Client: The target is a MarR family transcriptional regulator from Chloroflexota: MAQDSIAKTDTQDHIRMWRSFLETHSTVVKYLERRMQEQHSLPLAWWDVLQQLADDPEGRLRMGDLADSVLLTRSGITRLVDRMIVAGLVAREPCPGDRRGYYAVITQLGRDTIEKVGPDHSKDAWEIFLGHITEEEADVLGKVFNRVLTASR

The starting antibody Fv, with its heavy (HC) and light (LC) chains each numbered sequentially, is: VH: QVQLVQSGAEVKKPGSSVKVSCKASGGTPGIYVLNWVRQAPGQGLEWMGGILNLLGRANYAQKFQGRVTITADKSTSTAYMELSSLRSEDTAVYYCARYIFFESEDVTLTMVWGQGTTVTVSS VL: QSVLTQPPSASGTPGQRVTISCSGSSSNIGIVLVNWYQQLPGTAPKLLIYDDDERPSGVPDRFSGSKSGTSASLAISGLQSEDEADYYCAAGLDEPFTIVFGGGIKLTVL

A model of the two together, with the target as the first chain:
Amino acid sequence: MAQDSIAKTDTQDHIRMWRSFLETHSTVVKYLERRMQEQHSLPLAWWDVLQQLADDPEGRLRMGDLADSVLLTRSGITRLVDRMIVAGLVAREPCPGDRRGYYAVITQLGRDTIEKVGPDHSKDAWEIFLGHITEEEADVLGKVFNRVLTASR
Amino acid sequence: QVQLVQSGAEVKKPGSSVKVSCKASGGTPGIYVLNWVRQAPGQGLEWMGGILNLLGRANYAQKFQGRVTITADKSTSTAYMELSSLRSEDTAVYYCARYIFFESEDVTLTMVWGQGTTVTVSS
Amino acid sequence: QSVLTQPPSASGTPGQRVTISCSGSSSNIGIVLVNWYQQLPGTAPKLLIYDDDERPSGVPDRFSGSKSGTSASLAISGLQSEDEADYYCAAGLDEPFTIVFGGGIKLTVL
């Protein structure tokens, strides 16, 4: 076995893992989106926004911070939030001391939606992904993902 | 394509109630607020309230709080607006309306209105 | 409750540019999206402009919306006789999924 053969094998293994990561992400997101649409008529991207807002201690984020926080939809976030405001799940508030911006704020209806949908979503997330991961594997993946995300900053 | 078809015209006496229906047909399930808007003869548009289909929760304009009830029946795709303690000034055309999101091309939003229901309150 | 104010009427001649105004407050127009509705006589209203300045499919580009501070405007360029109608601005309140309409403005094409 030549040294080039060994190096090529390592690169091919990393390329396969990379492709598997992309395929896994796509498959999981498609599954979760389908389930949430079937059970609650709620787009997964709307769920993502609601969770980001609810995770904030005051239930609010500036639009720029919200765009940076969402996991599923980066482009079109302003239009998506505008649709959620029309549905009453999000509201706008002016930012004190920031004349250009305003907060996206989760409403009580938004919080009630999280409460309604959350148990089913957690069950689906467990069934498609989390239930297939051992504790040791989750620890390794967590370290790898954190390293990659830190380097990209 | 979503269409909203409302119940027919009503003639009512003062002090009674009216219940107007709004049936949706066509289109796909989604999250929306169904709005009720009225217009008295020669007057402007007046929002009465709306119902969020996801939670079945209604919100009402302050002017109508306590007299209006908005409900929905998901099994028949029909919403209802009931206005009680009718007065002559409640004579109006009553509309249901909702936004429709289109994913095709560069057009993403429009609004569908029912045909209107004339309610006449007279003795 | 917040109130949206529109002049009761406006007029223009064919080909002219007309601007229709809507005045609100920091608690409505200042923080929420503004829609515009056209209502031809004897018909249901039609959404003309949404999200301050967006046009639904089928609305000519001679209709445009804008917003500055607590005021919103609808501009109609190349005015045509069929533009004679009532025009309403609408905005949400600081409460979820509420709507307030302006009083409406009757546009006459001379």

Every structure and outcome here reflects a computed view of the interface rather than a laboratory measurement.

How would you characterise the impact of HC L55R with LC F97L on the bound state?

Consultant: It is predicted to be destabilised. HC L55 in CDR-H2 and LC F97 in CDR-L3 both rest against target L109, and the phenylalanine also meets target G88. The mutant cannot be placed reliably. Disturbed nonpolar packing is a plausible cause, but neither replacement can be singled out. The starting design remains the reference for comparison.

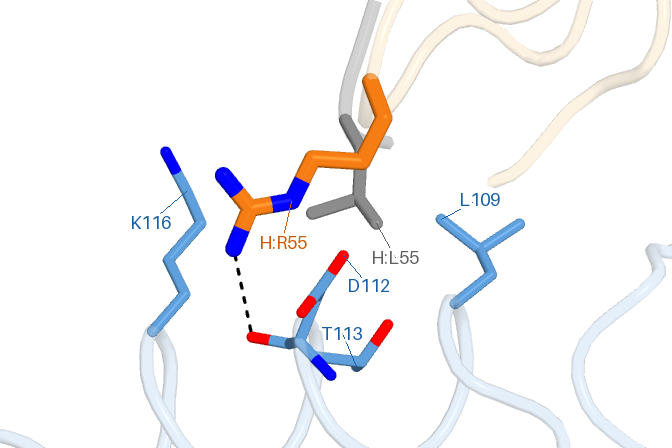
HC L55R beside target L109, D112, T113 and K116, with the old side chain gray, the new one orange and target residues blue. Dashes in these pictures mark polar contacts in a single prediction; some don't hold up in repeat predictions, and the text doesn't count them.

Client: Is the HC F101I mutant a weaker or stronger partner for the target?

Consultant: Stronger, the prediction suggests, and it becomes the reference. In CDR-H3, the phenylalanine lies against target R83 alone, whereas isoleucine reaches W46, R83, V86 and A87. HC F102 also gains target P43, and HC L54 trades target T113 for L89. A compact, branched side chain probably fits this largely nonpolar patch better than a ring.

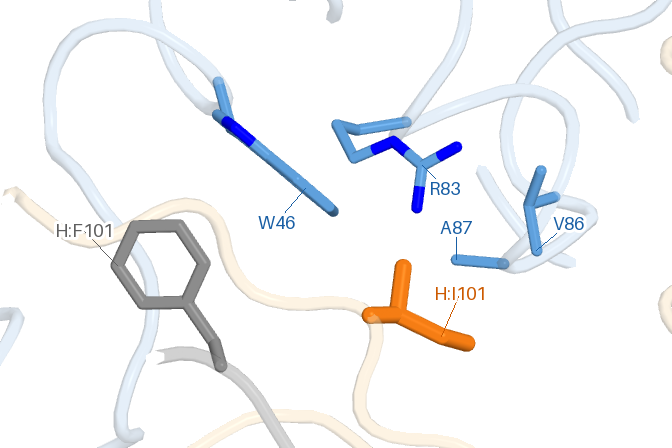
HC F101I with target W46, R83, V86 and A87, the old binder laid onto the new pose.

Client: Suppose LC P96T were present. Would this antibody become a poorer binder?

Consultant: Yes, a poorer one is predicted. The CDR-L3 proline sits against target loop residue G88, while threonine makes no lasting contact. Proline's rigid ring may both shape the loop and supply a small packing surface, and it stays.

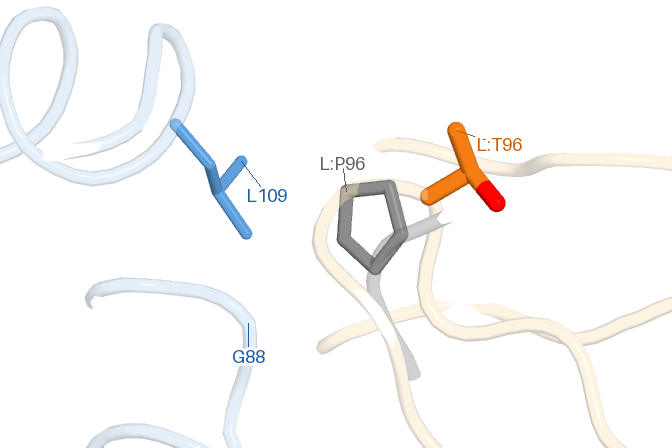
LC P96T with target G88 and L109.

Client: What does HC L54D do to the bound state?

Consultant: The modelled complex is greatly destabilised. This CDR-H2 leucine touches target L89, and a backbone hydrogen bond links it to target K116. With aspartate, no dependable arrangement emerges. A short, charged side chain is probably costly to bury beside a leucine.

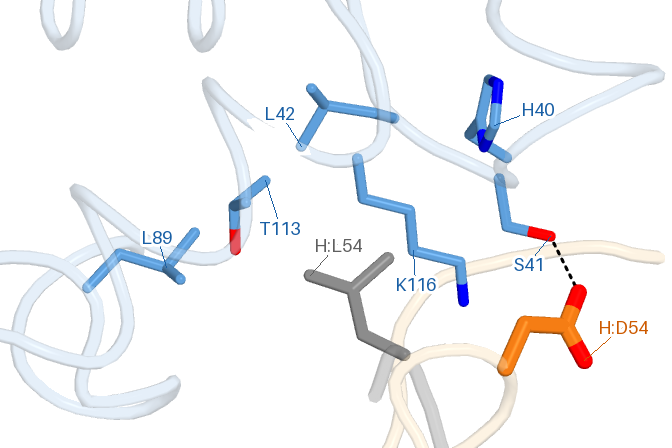
HC L54D with target H40, S41, L42, L89, T113 and K116.

Client: Does HC I101Q make a weaker or stronger partner?

Consultant: Weaker, by the prediction. Isoleucine's packing against target W46, R83, V86 and A87 gives way to a glancing touch on R83. HC F102 loses target P43, and HC L54 shifts from target L89 back to T113. Although HC V33 picks up target A87, a polar amide seems a poor substitute on this patch.

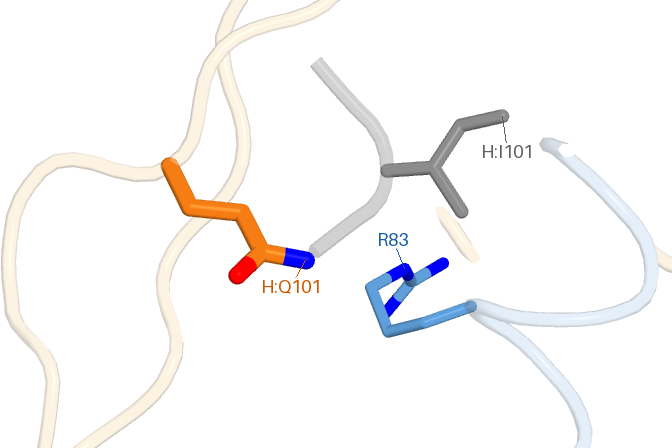
HC I101Q with target R83, the old binder laid onto the new pose.

Client: With HC I31L, would binding be poorer?

Consultant: Yes, it is expected to be. Isoleucine in CDR-H1 meets target S41 and W46, while leucine keeps only W46. New contacts from HC L54 to target H40 and T113 do not make up the difference. The two side chains are isomers, so the position of the branch probably matters.

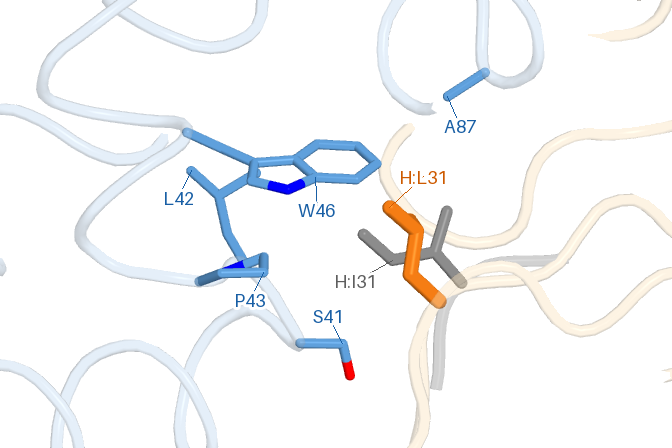
HC I31L with target S41, L42, P43, W46 and A87.

Client: How do HC I100T and HC I101F together affect the bound state?

Consultant: They destabilise it in the prediction. HC position 100 has no stable target contact either way, and phenylalanine here reaches target W46, R83, V86 and A87, just as isoleucine does. The mutant even adds contacts, including a salt bridge from LC D51 to target R79, so contacts do not explain the decline. It agrees with the earlier preference for HC I101, though the threonine may contribute.

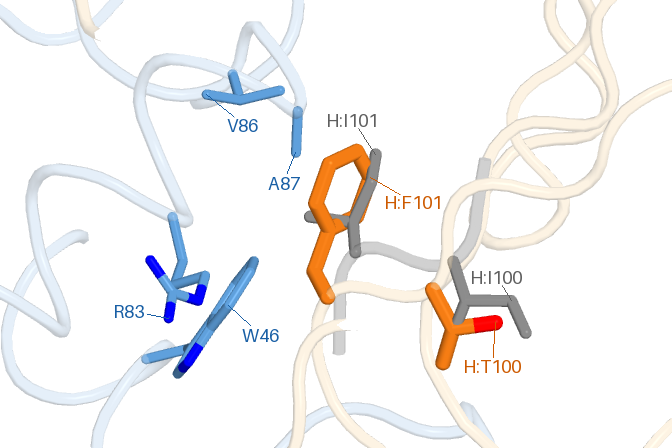
HC I101F and HC I100T with target W46, R83, V86 and A87.

Client: Is the HC Y99W mutant a weaker or stronger partner?

Consultant: Apparently neither, as modelled. Both rings at this CDR-H3 position lean on target V86, and the larger one finds no additional partner. The reference keeps its tyrosine.

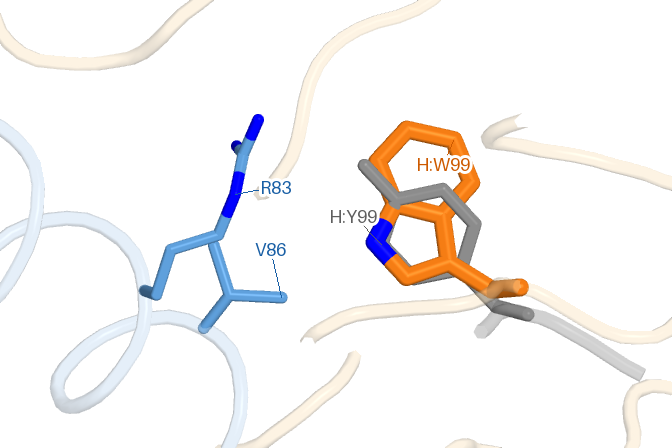
HC Y99W with target R83 and V86.

Client: Suppose HC L52E and HC F102Y were present. Would binding suffer?

Consultant: No, it is predicted to be about as good as before. In CDR-H2, glutamate preserves leucine's contact with target L109, perhaps through its methylene groups. In CDR-H3, tyrosine keeps target P43 and adds W46. The replacements could each be neutral or could cancel out, and the pair is not carried forward.

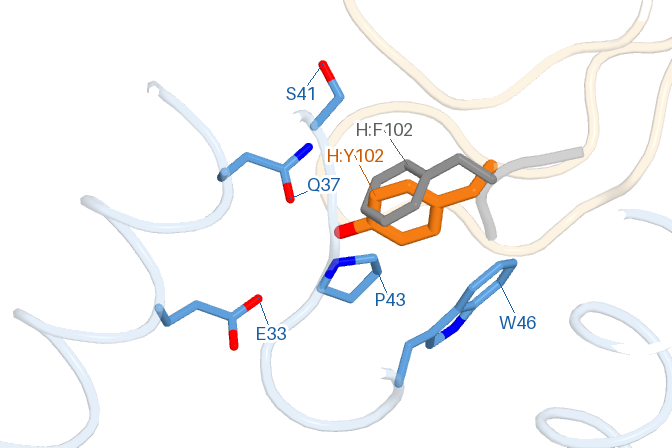
HC F102Y with target E33, Q37, S41, P43 and W46.

Client: What is the impact of HC L54I on the bound state?

Consultant: Its computed stability is essentially unaltered. Isoleucine meets target S41 instead of L89 and retains the backbone hydrogen bond to K116. HC I31 gains target P43, and HC I101 gains a backbone hydrogen bond to target R83, without net benefit. A similarly sized nonpolar residue seems acceptable, but the reference is unchanged.

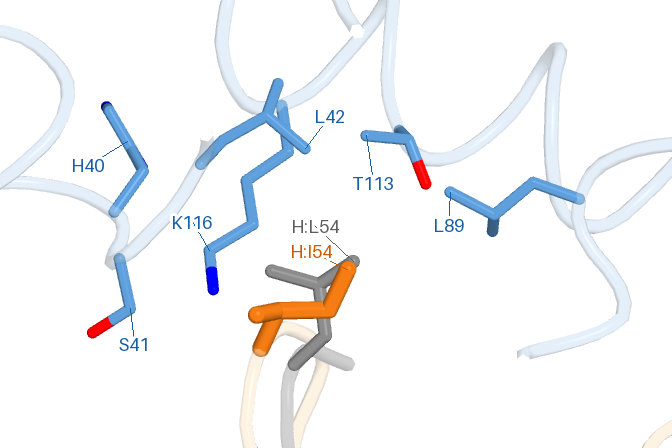
HC L54I with target H40, S41, L42, L89, T113 and K116.

Client: Is the partnership weaker or stronger with HC L52V?

Consultant: Much weaker, according to the prediction. Leucine rests on target L109, and the valine mutant has no trustworthy bound structure. Since glutamate keeps that contact in the earlier double mutant, reach may matter more than hydrophobicity: valine is shorter than either and branches nearer the backbone.

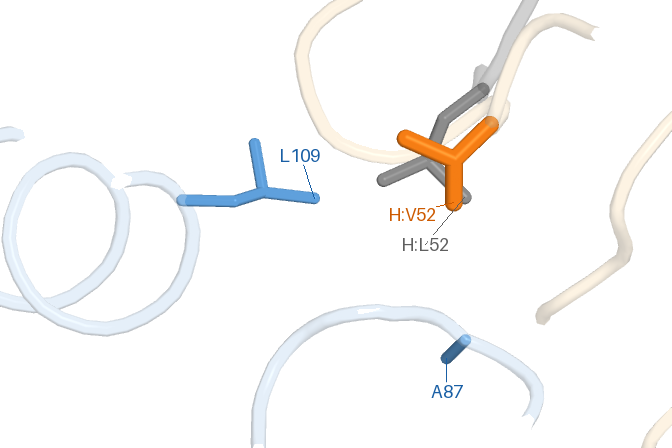
HC L52V with target A87 and L109.

Client: Would HC G30A with HC L54Q make a poorer binder?

Consultant: Yes, a far poorer one is expected. HC G30 in CDR-H1 only grazes target S41, while HC L54 engages target L89 and K116. The mutant's placement is too uncertain to assign contacts. Alanine might restrict the loop, and glutamine might suit the nonpolar site as badly as aspartate, but their effects cannot be separated.

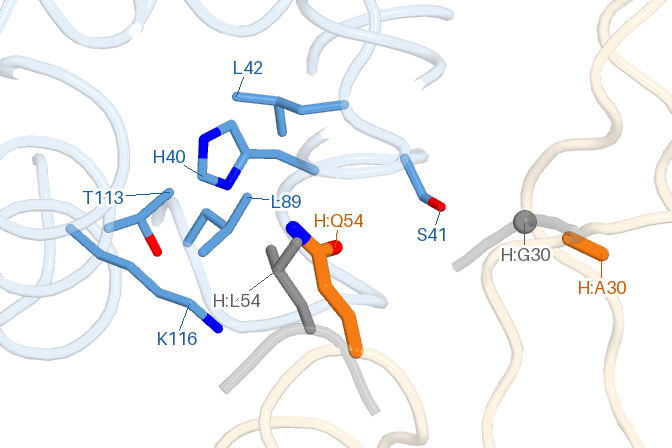
HC L54Q and HC G30A with target H40, S41, L42, L89, T113 and K116.

Client: How does the bound state respond to HC F102Y with HC E103D?

Consultant: It is predicted to be stabilised, and this mutant becomes the reference. Tyrosine extends the ring's packing from target P43 to W46 as well, while neither acid at HC position 103 holds a target contact. The added aromatic packing is an appealing explanation, but the same tyrosine brings no net gain alongside HC L52E, so the credit belongs to the pair.

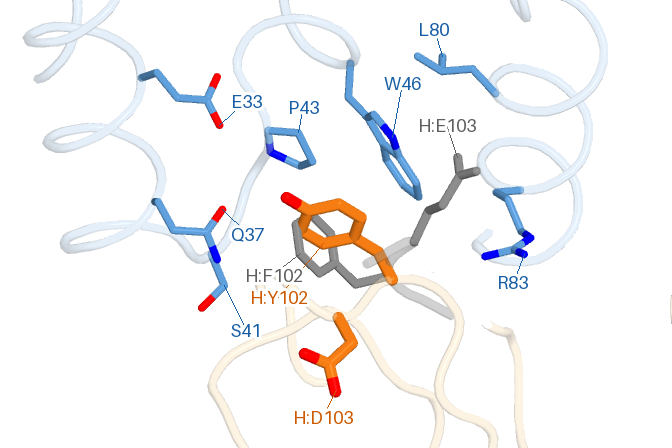
HC F102Y and HC E103D with target E33, Q37, S41, P43, W46, L80 and R83.

Client: Does HC Y102K give a weaker or stronger partner?

Consultant: Weaker, as computed. Lysine still reaches target P43 but loses W46, suggesting that a flexible, charged chain cannot stand in for the ring. That is despite LC I31 gaining target P94, LC E54 forming a salt bridge with target R79, and HC K74 no longer sitting near the like charge of target K116.

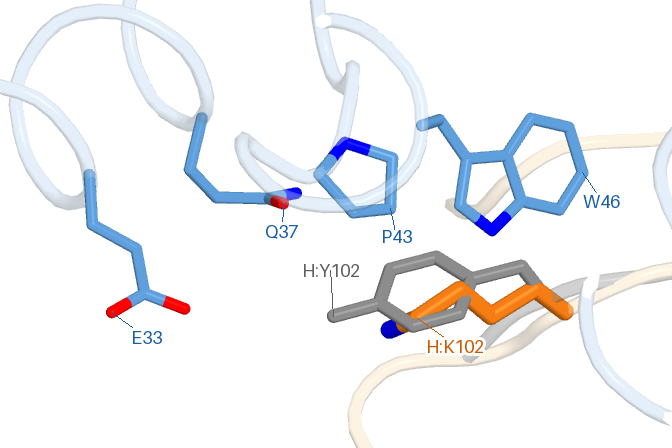
HC Y102K with target E33, Q37, P43 and W46.

Client: Suppose HC I101Y and LC F97Y were present. Would binding be poorer?

Consultant: Yes, far poorer in the prediction. HC Y101 keeps target V86 and A87 but exchanges packing on R83 for a backbone hydrogen bond, and HC L109 loses target R83. LC F97 only brushes target V86, A87 and L109, whereas tyrosine settles against the latter two and hydrogen-bonds to the A87 backbone. A bulky ring at HC position 101 may outweigh those new bonds, although neither replacement is isolated.

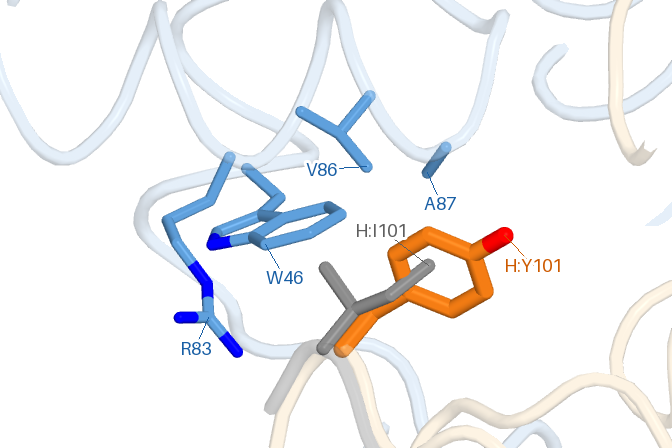
HC I101Y with target W46, R83, V86 and A87.

Client: How would you characterise the bound state with HC V107E and LC Y50D?

Consultant: Its modelled stability is about the same, so the reference stands. In CDR-H3, glutamate gives up valine's backbone hydrogen bond to target R79 and finds no steady partner. In the LC framework, aspartate turns tyrosine's faint contact with target R79 and R83 into a salt bridge with R83. The gain and loss may offset each other.

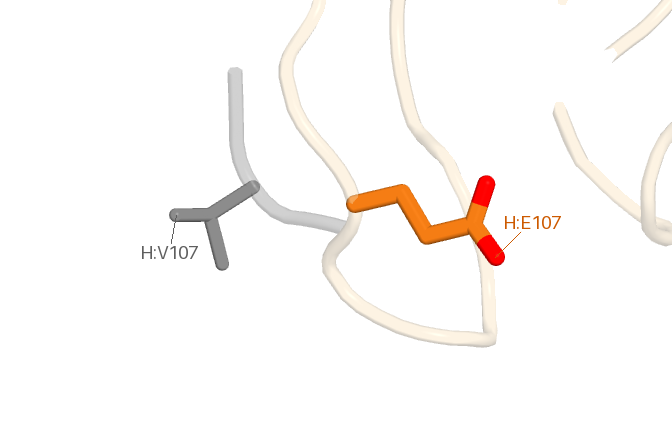
HC V107E, the old binder laid onto the new pose, with no target residue close enough to draw.

Client: Is the HC Y99L mutant a weaker or stronger partner?

Consultant: Stronger, the prediction indicates, and it becomes the reference. Leucine only skims target V86, where tyrosine packs, so its own contact does not explain the gain. Elsewhere, HC V107 now lies against target R79 and R83, and HC K74 is clear of target K116, though LC D51 comes near the like-charged target D82. The smaller residue may let CDR-H3 settle more closely against the helix.

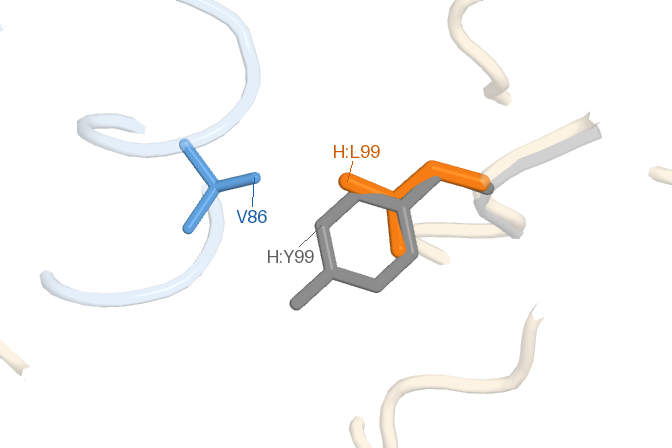
HC Y99L with target V86.

Client: Which design ranks best overall?

Consultant: The one carrying HC Y99L, F101I, F102Y and E103D. It is predicted to bind far better than the start, with moderate confidence in its interface. Its sequence is: VH: QVQLVQSGAEVKKPGSSVKVSCKASGGTPGIYVLNWVRQAPGQGLEWMGGILNLLGRANYAQKFQGRVTITADKSTSTAYMELSSLRSEDTAVYYCARLIIYDSEDVTLTMVWGQGTTVTVSS VL: QSVLTQPPSASGTPGQRVTISCSGSSSNIGIVLVNWYQQLPGTAPKLLIYDDDERPSGVPDRFSGSKSGTSASLAISGLQSEDEADYYCAAGLDEPFTIVFGGGIKLTVL

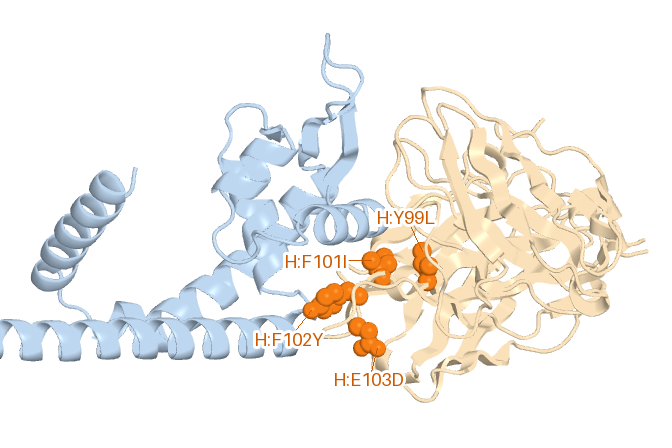
The whole final complex, with the target pale blue, the binder pale orange and side chains that differ from the start as orange spheres.

Client: What does this target want from a binder?

Consultant: The predictions favour closely fitted nonpolar packing, with charged partners around it. CDR-H3 does best with isoleucine at HC 101 against target W46, R83, V86 and A87, tyrosine at HC 102 over target P43 and W46 in company with HC D103, and leucine rather than a ring at HC 99. They also favour isoleucine at HC 31, leucine or isoleucine at HC 54, enough reach at HC 52, and proline at LC 96.

In the best model, HC L55 and LC F97 cover target L109. Salt bridges join HC R57 to target D112, LC D51 to target R79 and R83, and LC E54 to target R79, though no mutant tests these bridges directly.

The predictions argue against polar or aromatic residues at HC 101, charged and perhaps neutral polar ones at HC 54, lysine at HC 102, and a side chain as short as valine at HC 52.